Scientist: The target is a Toprim domain-containing protein from a Theionarchaea archaeon, possibly just one domain of it: MNREKRIETVWQLIQALKNEPDVLILVEGQRDMEALRRLGITHEIKTVGGKRVFDDYSIFEGKNIIILTDFDHAGRVLFNRLRVELEVMGYRPCVYYWTTLRESTRGFIKAIEELDTYVQSMKKEGII

The starting minibinder is: SLEALLAEVLESPEVDRFERELAEGADDPGDRRVLELLRRARAGESVSAADRLAIVESFYAFPDPTDAWVEYFRENQ

In silico complex, binder last:
């Protein structure tokens, strides 16, 4: 797989995310949120704290729900748990962004908090 | 049941690929732990209920979950 194609995919995905309407993003922690903000993401972001289940599912009404957990083992397990939990409650979280980011960054980053630094490095190389 | 889900994992045609992917994540403590547990379970060794859950959760973390996994999750939430 061409490294430059993967990097271009990441960049295009970030631009597509910025333009997605009615988004609610779920991340693991504050540093993930900060990394997305530094990338110019302005959507509502909720951190998944120590709670195992959401207290108020009404926050998901009318939302394009996007789950961006880390790509390490714990993050992959958490992604699936959140997805299944939301589906059981009648929502349909979008899996496209997480899946594409994981595949396009495999071997380079393991966490959403690393994404901004990764993108900045690619800008310095002139790839994007 | 969790025992039935583990049996599905151990009999899955994907179990060898699953093990290889865990091995490729050798620098991830979670991948290493699950790899150890999976190898013990495949060898017929006894594993605790918590360890069975760890294997099953890891295996179904990314493919669409089976109906059995969804039902287990629903009953245990």
């Amino acid at each position: 797989m061409n490294r430059e194609k993967r990097i271009e995919t990441v960049w295009q995905l970030i631009q597509a995310l910025k333009n997605e309407p009615d988004v609610l993003i779920l991340v693991e922690g504050q540093r993930d949120m900060e990394a997305l903000r530094r990338l110019g993401i302005t959507h509502e972001i909720k951190t998944v704290g120590g709670k195992r289940v959401f207290d108020d599912y009404s926050i998901f009404e009318g939302k394009n729900i996007i789950i961006l957990t880390d790509f390490d083992h714990a993050g992959r397990v958490l992604f699936n748990r959140l997805r299944v939990e939301l589906e059981v409650m009648g929502y349909r979280p979008c899996v496209y962004y997480w899946t594409t980011l994981r595949e396009s960054t495999r071997g380079f980053i393991k966490a959403i908090e690393e994404l901004d630094t990764y993108v900045q490095s690619m800008k310095k190389e002139g790839i994007i | 049941s969790l025992e039935a889900l583990l049996a599905e994992v151990l009999e899955s045609p994907e179990v060898d690929r699953f093990e290889r992917e865990l091995a490729e994540g050798a620098d991830d403590p979670g991948d290493r732990r699950v790899l150890e547990l999976l190898r013990r379970a495949r060898a017929g060794e006894s594993v605790s209920a918590a360890d069975r859950l760890a294997i099953v959760e890891s295996f179904y973390a990314f493919p669409d979950p089976t109906d059995a996994w969804v039902e287990y999750f629903r009953e245990n939430q």

Colleague: All the structures and binding effects here are predicted by computation, not measured in a laboratory.

Scientist: The first mutant changes the binder's L to H at position 22, D to W at 28 and A to V at 61. L22 grazes target H73, while D28 rests against H73 and hydrogen-bonds to its backbone, near the like-charged target D72. A61 sits against target R76 and V77. Does this sacrifice binding strength?

Colleague: Yes, predicted strength falls sharply, and no reliable bound arrangement emerges. Tryptophan cannot accept a hydrogen bond as aspartate does, but any of the three could be responsible.

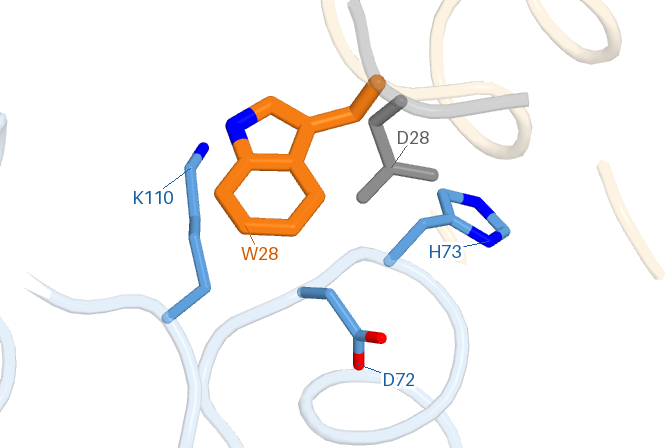
D to W at binder position 28, overlaid on the earlier pose near target D72, H73 and K110, with the old side chain gray, the new one orange and target residues blue. Here and below, any dashes link polar atoms that lie close in one sampled model; some don't hold up in repeat predictions, and the text doesn't count them.

Scientist: Binder V34 touches target H73, and F62 touches target W98. Could V to Y at position 34 with F to N at 62 give a tighter hold?

Colleague: No, the predicted hold is far looser, with no dependable placement. Tyrosine may crowd H73, or asparagine may give up useful hydrophobic contact.

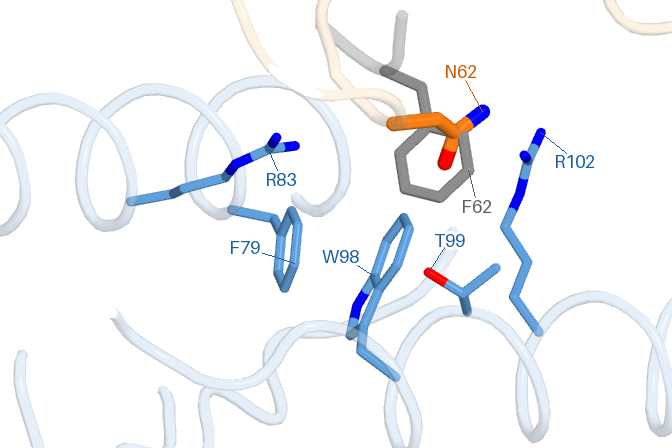
F to N at binder position 62, with target F79, R83, W98, T99 and R102.

Scientist: Binder P63, in a loop, only brushes target N80 and R83. Would you expect P to A at position 63 to loosen the hold?

Colleague: No, the modelled hold tightens greatly, and this becomes the parent sequence. A63 makes no lasting target contact, but binder V70 now meets target V84. Removing proline's backbone constraint may let the following helix settle against the target.

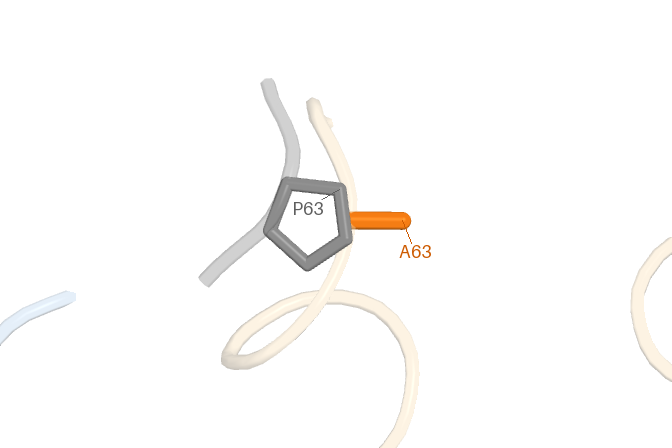
P to A at binder position 63, with no target residue close enough to draw.

Scientist: Next is E to I at position 21, A to E at 61 and Q to W at 77. E21 forms salt bridges with target R102 and R106, A61 touches target R76 and V77, and Q77 skims target R52 and V53. Would dropping this mutant mean missing a better binder?

Colleague: No, drop it; predicted binding declines steeply. E61 keeps R76 and pairs with R102, and W77 lies against R52 with a backbone hydrogen bond. However, I21 loses its salt bridges, position 61 leaves V77, and binder V70 leaves target V84. The new contacts apparently cannot make up for those losses.

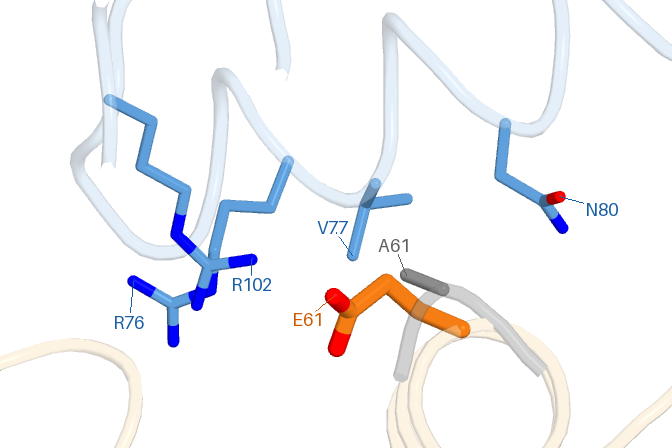
A to E at binder position 61, with target R76, V77, N80 and R102.

Scientist: What about G to D at position 30, E to S at 57 and Q to T at 77? G30 is just in reach of target H73, E57 touches target V77 and pairs with R81, and Q77 skims target R52 and V53. Is strength sacrificed?

Colleague: Yes, heavily in the prediction, which finds no convincing complex. Serine cannot keep the R81 salt bridge, though its effect is not isolated.

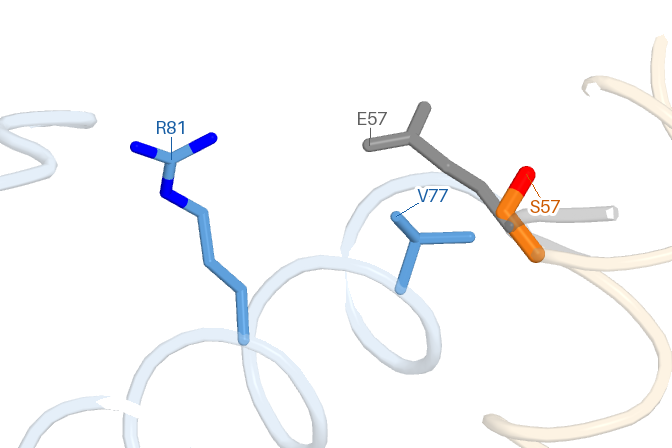
E to S at binder position 57, with target V77 and R81.

Scientist: Binder Y60 hydrogen-bonds through its backbone to target N80, and Q77 has only those glancing contacts. Could Y to F at position 60 with Q to M at 77 tighten the hold?

Colleague: Yes, the computed hold is tighter, and both substitutions enter the parent sequence. F60 keeps the backbone bond, which needs no hydroxyl, and M77 grazes target R81. Both side chains are less polar, but the contacts don't explain the gain.

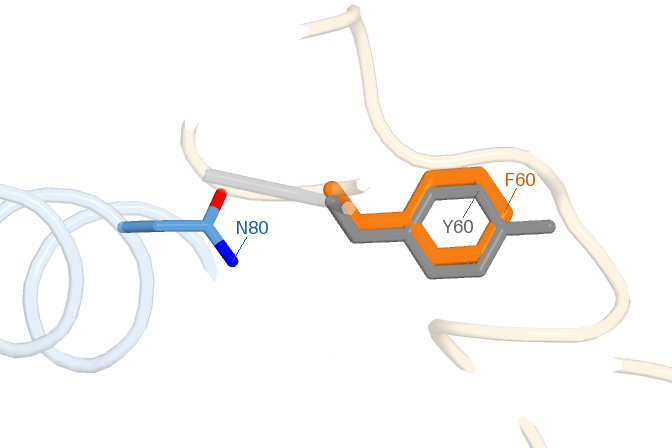
Y to F at binder position 60, with target N80.

Scientist: Now V to T at position 34, A to N at 61 and M to E at 77. In the parent, V34 brushes target H73, A61 rests on target V77, and M77 grazes target R81. Would you expect a looser hold?

Colleague: Yes, it is predicted to loosen greatly, leaving the binder's placement uncertain. All three add polarity, which may be costly beside a nonpolar residue like target V77.

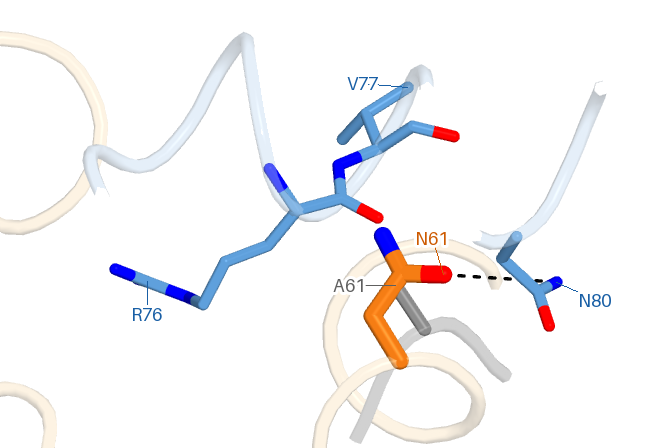
A to N at binder position 61, with target R76, V77 and N80.

Scientist: Another has D to R at position 28, F to W at 60 and M to F at 77. D28 bonds to target H73's backbone, F60 bonds to target N80, and M77 lightly touches target R81. Would I miss a better binder by skipping it?

Colleague: No, expected binding is much weaker, with no trustworthy pose. Arginine might seem a good partner for nearby target D72, but it cannot accept aspartate's hydrogen bond. The bulkier rings may also fit poorly.

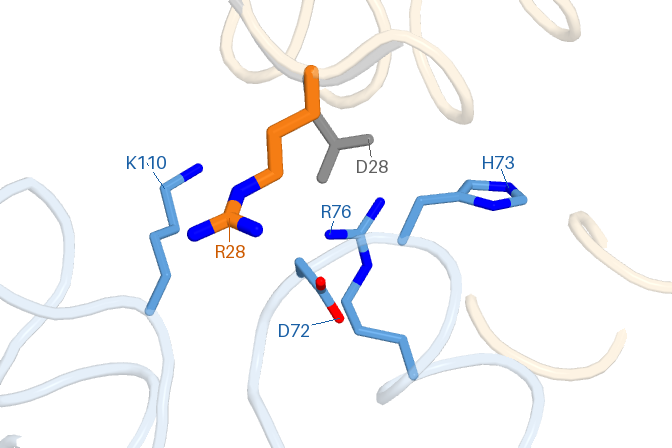
D to R at binder position 28, overlaid on the earlier pose near target D72, H73, R76 and K110.

Scientist: Take E to L at position 21, G to R at 30 and F to Y at 73. E21 pairs with target R102 and R106, G30 brushes target H73, and binder F73 lies across target R81, V84 and E85. Does this cost strength?

Colleague: Yes, a great deal of predicted strength, and the binder finds no clear seat. R30 brings positive charge toward an arginine-rich surface, and Y73 adds a hydroxyl that may lack room. Neither is tested alone.

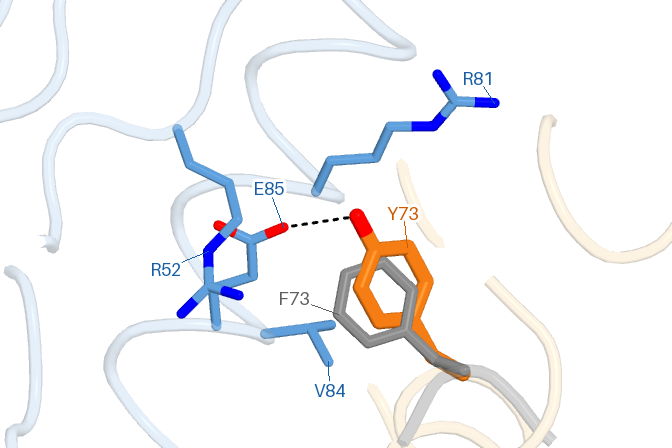
F to Y at binder position 73, with target R52, R81, V84 and E85.

Scientist: Could V to I at position 34 with E to W at 57 grip more tightly? V34 only grazes target H73, while E57 touches target V77 and pairs with R81.

Colleague: No, the modelled grip is far looser. I34 meets H73 more fully, W57 covers V77 and R81, and binder A61 reaches target N80. But the R81 salt bridge goes, along with binder E21's link to R106, V70's to V84 and F73's to R81. The added bulk may displace the binder's last helix.

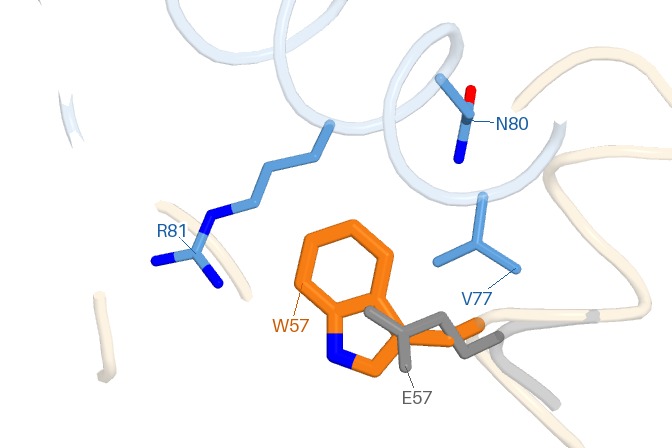
E to W at binder position 57, with target V77, N80 and R81.

Scientist: Binder D31 sits against target H73 and forms a salt bridge with R76. Would D to Y at position 31 loosen the hold?

Colleague: Yes, markedly in the prediction. Y31 still touches H73 and hydrogen-bonds to target R102, while binder E21 takes over R76 and A61 gains contacts with R76 and N80. Yet binder D28 loses H73 altogether. This single substitution suggests that a short acid here both pairs with R76 and keeps the neighbouring loop seated.

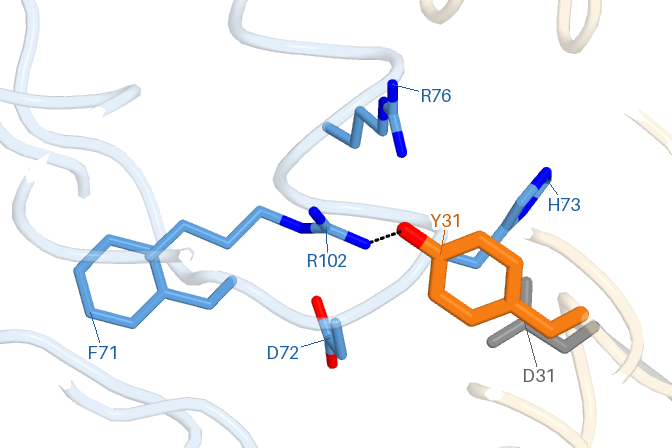
D to Y at binder position 31, with target F71, D72, H73, R76 and R102.

Scientist: I'm tempted to drop E to D at position 57, where glutamate touches target V77 and pairs with R81. Would I miss a better binder?

Colleague: No, it is predicted to bind about the same, so the parent keeps E57. D57 retains both contacts, while binder A61 gains target N80 and P65 loses target R83 and V84. The charge seems to matter more than the exact length.

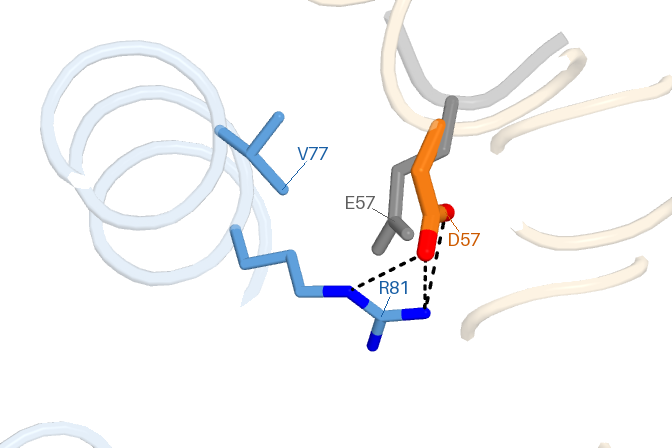
E to D at binder position 57, with target V77 and R81.

Scientist: Does D to L at position 31 with F to Y at 73 sacrifice strength? D31 engages target H73 and R76, and F73 covers target R81, V84 and E85.

Colleague: Yes, computed strength drops sharply, and no credible complex forms. Leucine is close to aspartate in size but cannot pair with R76. That fits the result for Y31, though Y73 may contribute.

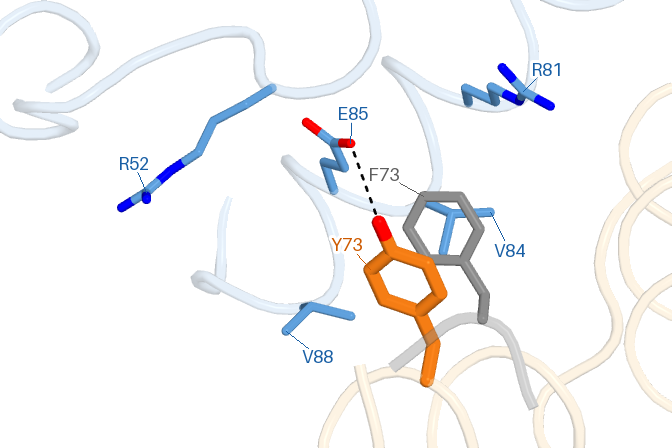
F to Y at binder position 73, with target R52, R81, V84, E85 and V88.

Scientist: Binder R74 leans on target V88. Could R to Q at position 74 give a tighter hold?

Colleague: No, the predicted hold stays similar, and the parent keeps R74. Q74 also leans on V88, so the contact probably uses the side chain's carbon stem and needs no charge.

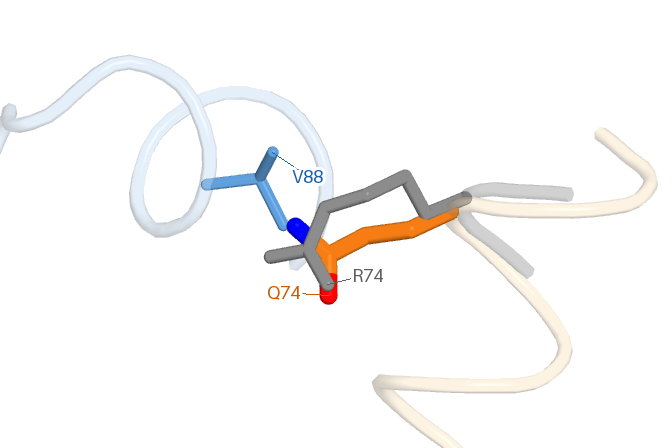
R to Q at binder position 74, with target V88.

Scientist: Consider E to R at position 21, E to K at 57 and S to N at 58. E21 pairs with target R102 and R106, E57 pairs with target R81, and S58 touches and hydrogen-bonds to target H73. Would the hold loosen?

Colleague: Yes, drastically in the model, with no reliable docking. Both charge reversals probably meet repulsion from target arginines, and asparagine may be too large beside H73.

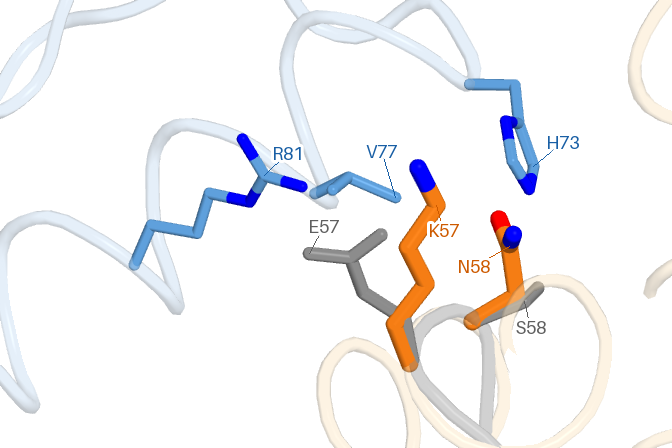
E to K at binder position 57 and S to N at 58, overlaid on the earlier pose near target H73, V77 and R81.

Scientist: Would leaving out E to W at position 21 with D to F at 64 mean missing a better binder? E21 has its salt bridges to target R102 and R106, and D64 now just skims target R83.

Colleague: No, predicted binding is far weaker. W21 lies against target R76, R102 and R106, with a backbone hydrogen bond to R106, and F64 reaches target V95. However, binder S58 loses its bond to target H73, and A61 leaves target V77. Bulk at the edges may pull the centre out of register.

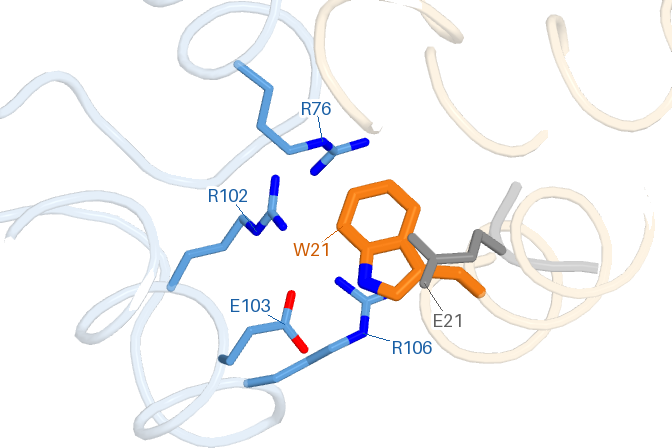
E to W at binder position 21, with target R76, R102, E103 and R106.

Scientist: Then there is D to E at position 31, E to M at 57 and F to Y at 60. D31 engages target H73 and R76, E57 engages target V77 and R81, and F60's backbone bonds to target N80. Is strength sacrificed?

Colleague: Yes, the predicted loss is large. E31 pairs with both R76 and R102, and binder E24 and D64 gain salt bridges to target R106 and R83. But M57 trades its contacts for a backbone bond to N80, Y60 only brushes N80 and R83, and both D28 and S58 lose their hydrogen bonds to H73. Extra salt bridges seem a poor exchange for that central fit.

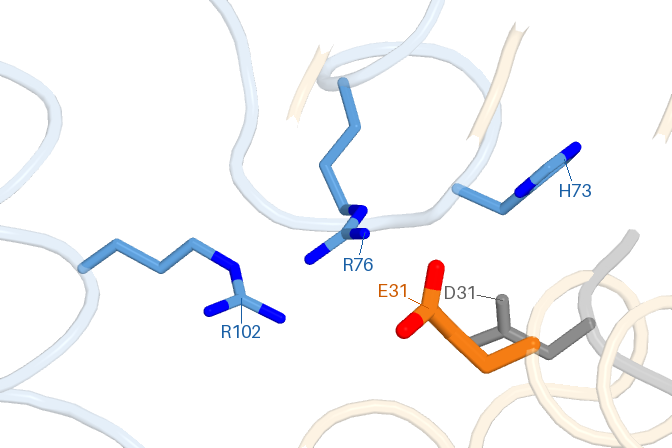
D to E at binder position 31, with target H73, R76 and R102.

Scientist: Could E to D at position 36, T to S at 66 and F to V at 73 tighten the hold? E36 and T66 have no lasting target contact, while F73 covers target R81, V84 and E85.

Colleague: Yes, the modelled hold is tighter, and all three are kept. D36 and S66 still make no stable contact, and V73 keeps the same partners. Binder N76 gains a backbone hydrogen bond to target R81, and M77 settles on target E85 and V88, although E21's salt bridges disappear. The smaller valine may let the helix approach more closely, but no mutant isolates it.

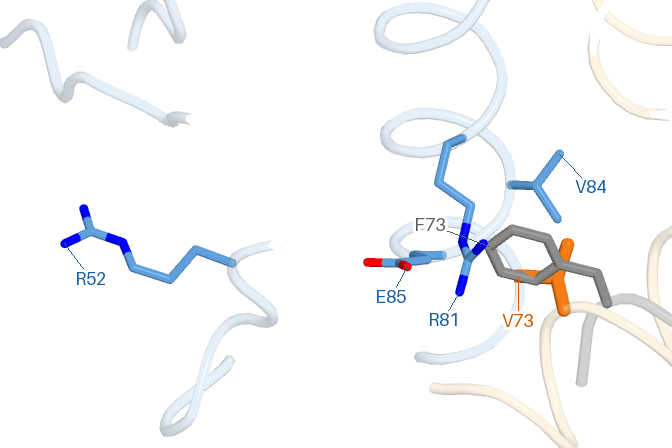
F to V at binder position 73, with target R52, R81, V84 and E85.

Scientist: Which design is best overall?

Colleague: That last mutant, which has a confidently modelled interface and is predicted to bind far better than the start. It carries Y to F at position 60, P to A at 63, Q to M at 77 and those three latest substitutions: SLEALLAEVLESPEVDRFERELAEGADDPGDRRVLDLLRRARAGESVSAADRLAIVESFFAFADPSDAWVEYVRENM

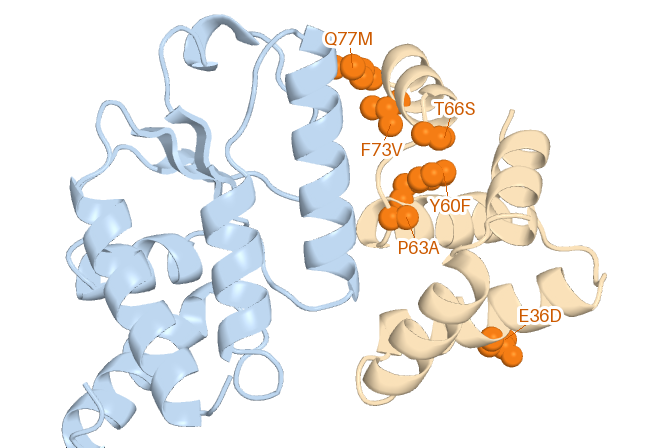
The whole final complex, with the target pale blue, the binder pale orange and side chains that differ from the start as orange spheres.

Scientist: So what does this target want from a binder?

Colleague: The predictions favor a close fit along the target helix running from H73 to M89. At one end, short polar binder residues D28, D31 and S58 surround H73, with D31 pairing with target R76 and D27 with target K110. In the middle, they favor an acid at binder position 57 near target V77 and R81, a small A61 against R76 and V77, and F60's backbone bond to N80.

At the other end, they favor alanine over proline at binder position 63, and modest nonpolar side chains, P65, V70, V73 and M77, over target V84, E85, V88 and M89. Binder position 74 accepts arginine or glutamine, and E21's salt bridges appear dispensable.

They disfavor tyrosine at position 31 and, judging only from combined substitutions, new bulky aromatics, larger residues at 61, loss of the acid at 57 and positive charges facing the target's arginines. Above all, they disfavor gaining peripheral contacts at the expense of the hydrogen bonds to target H73.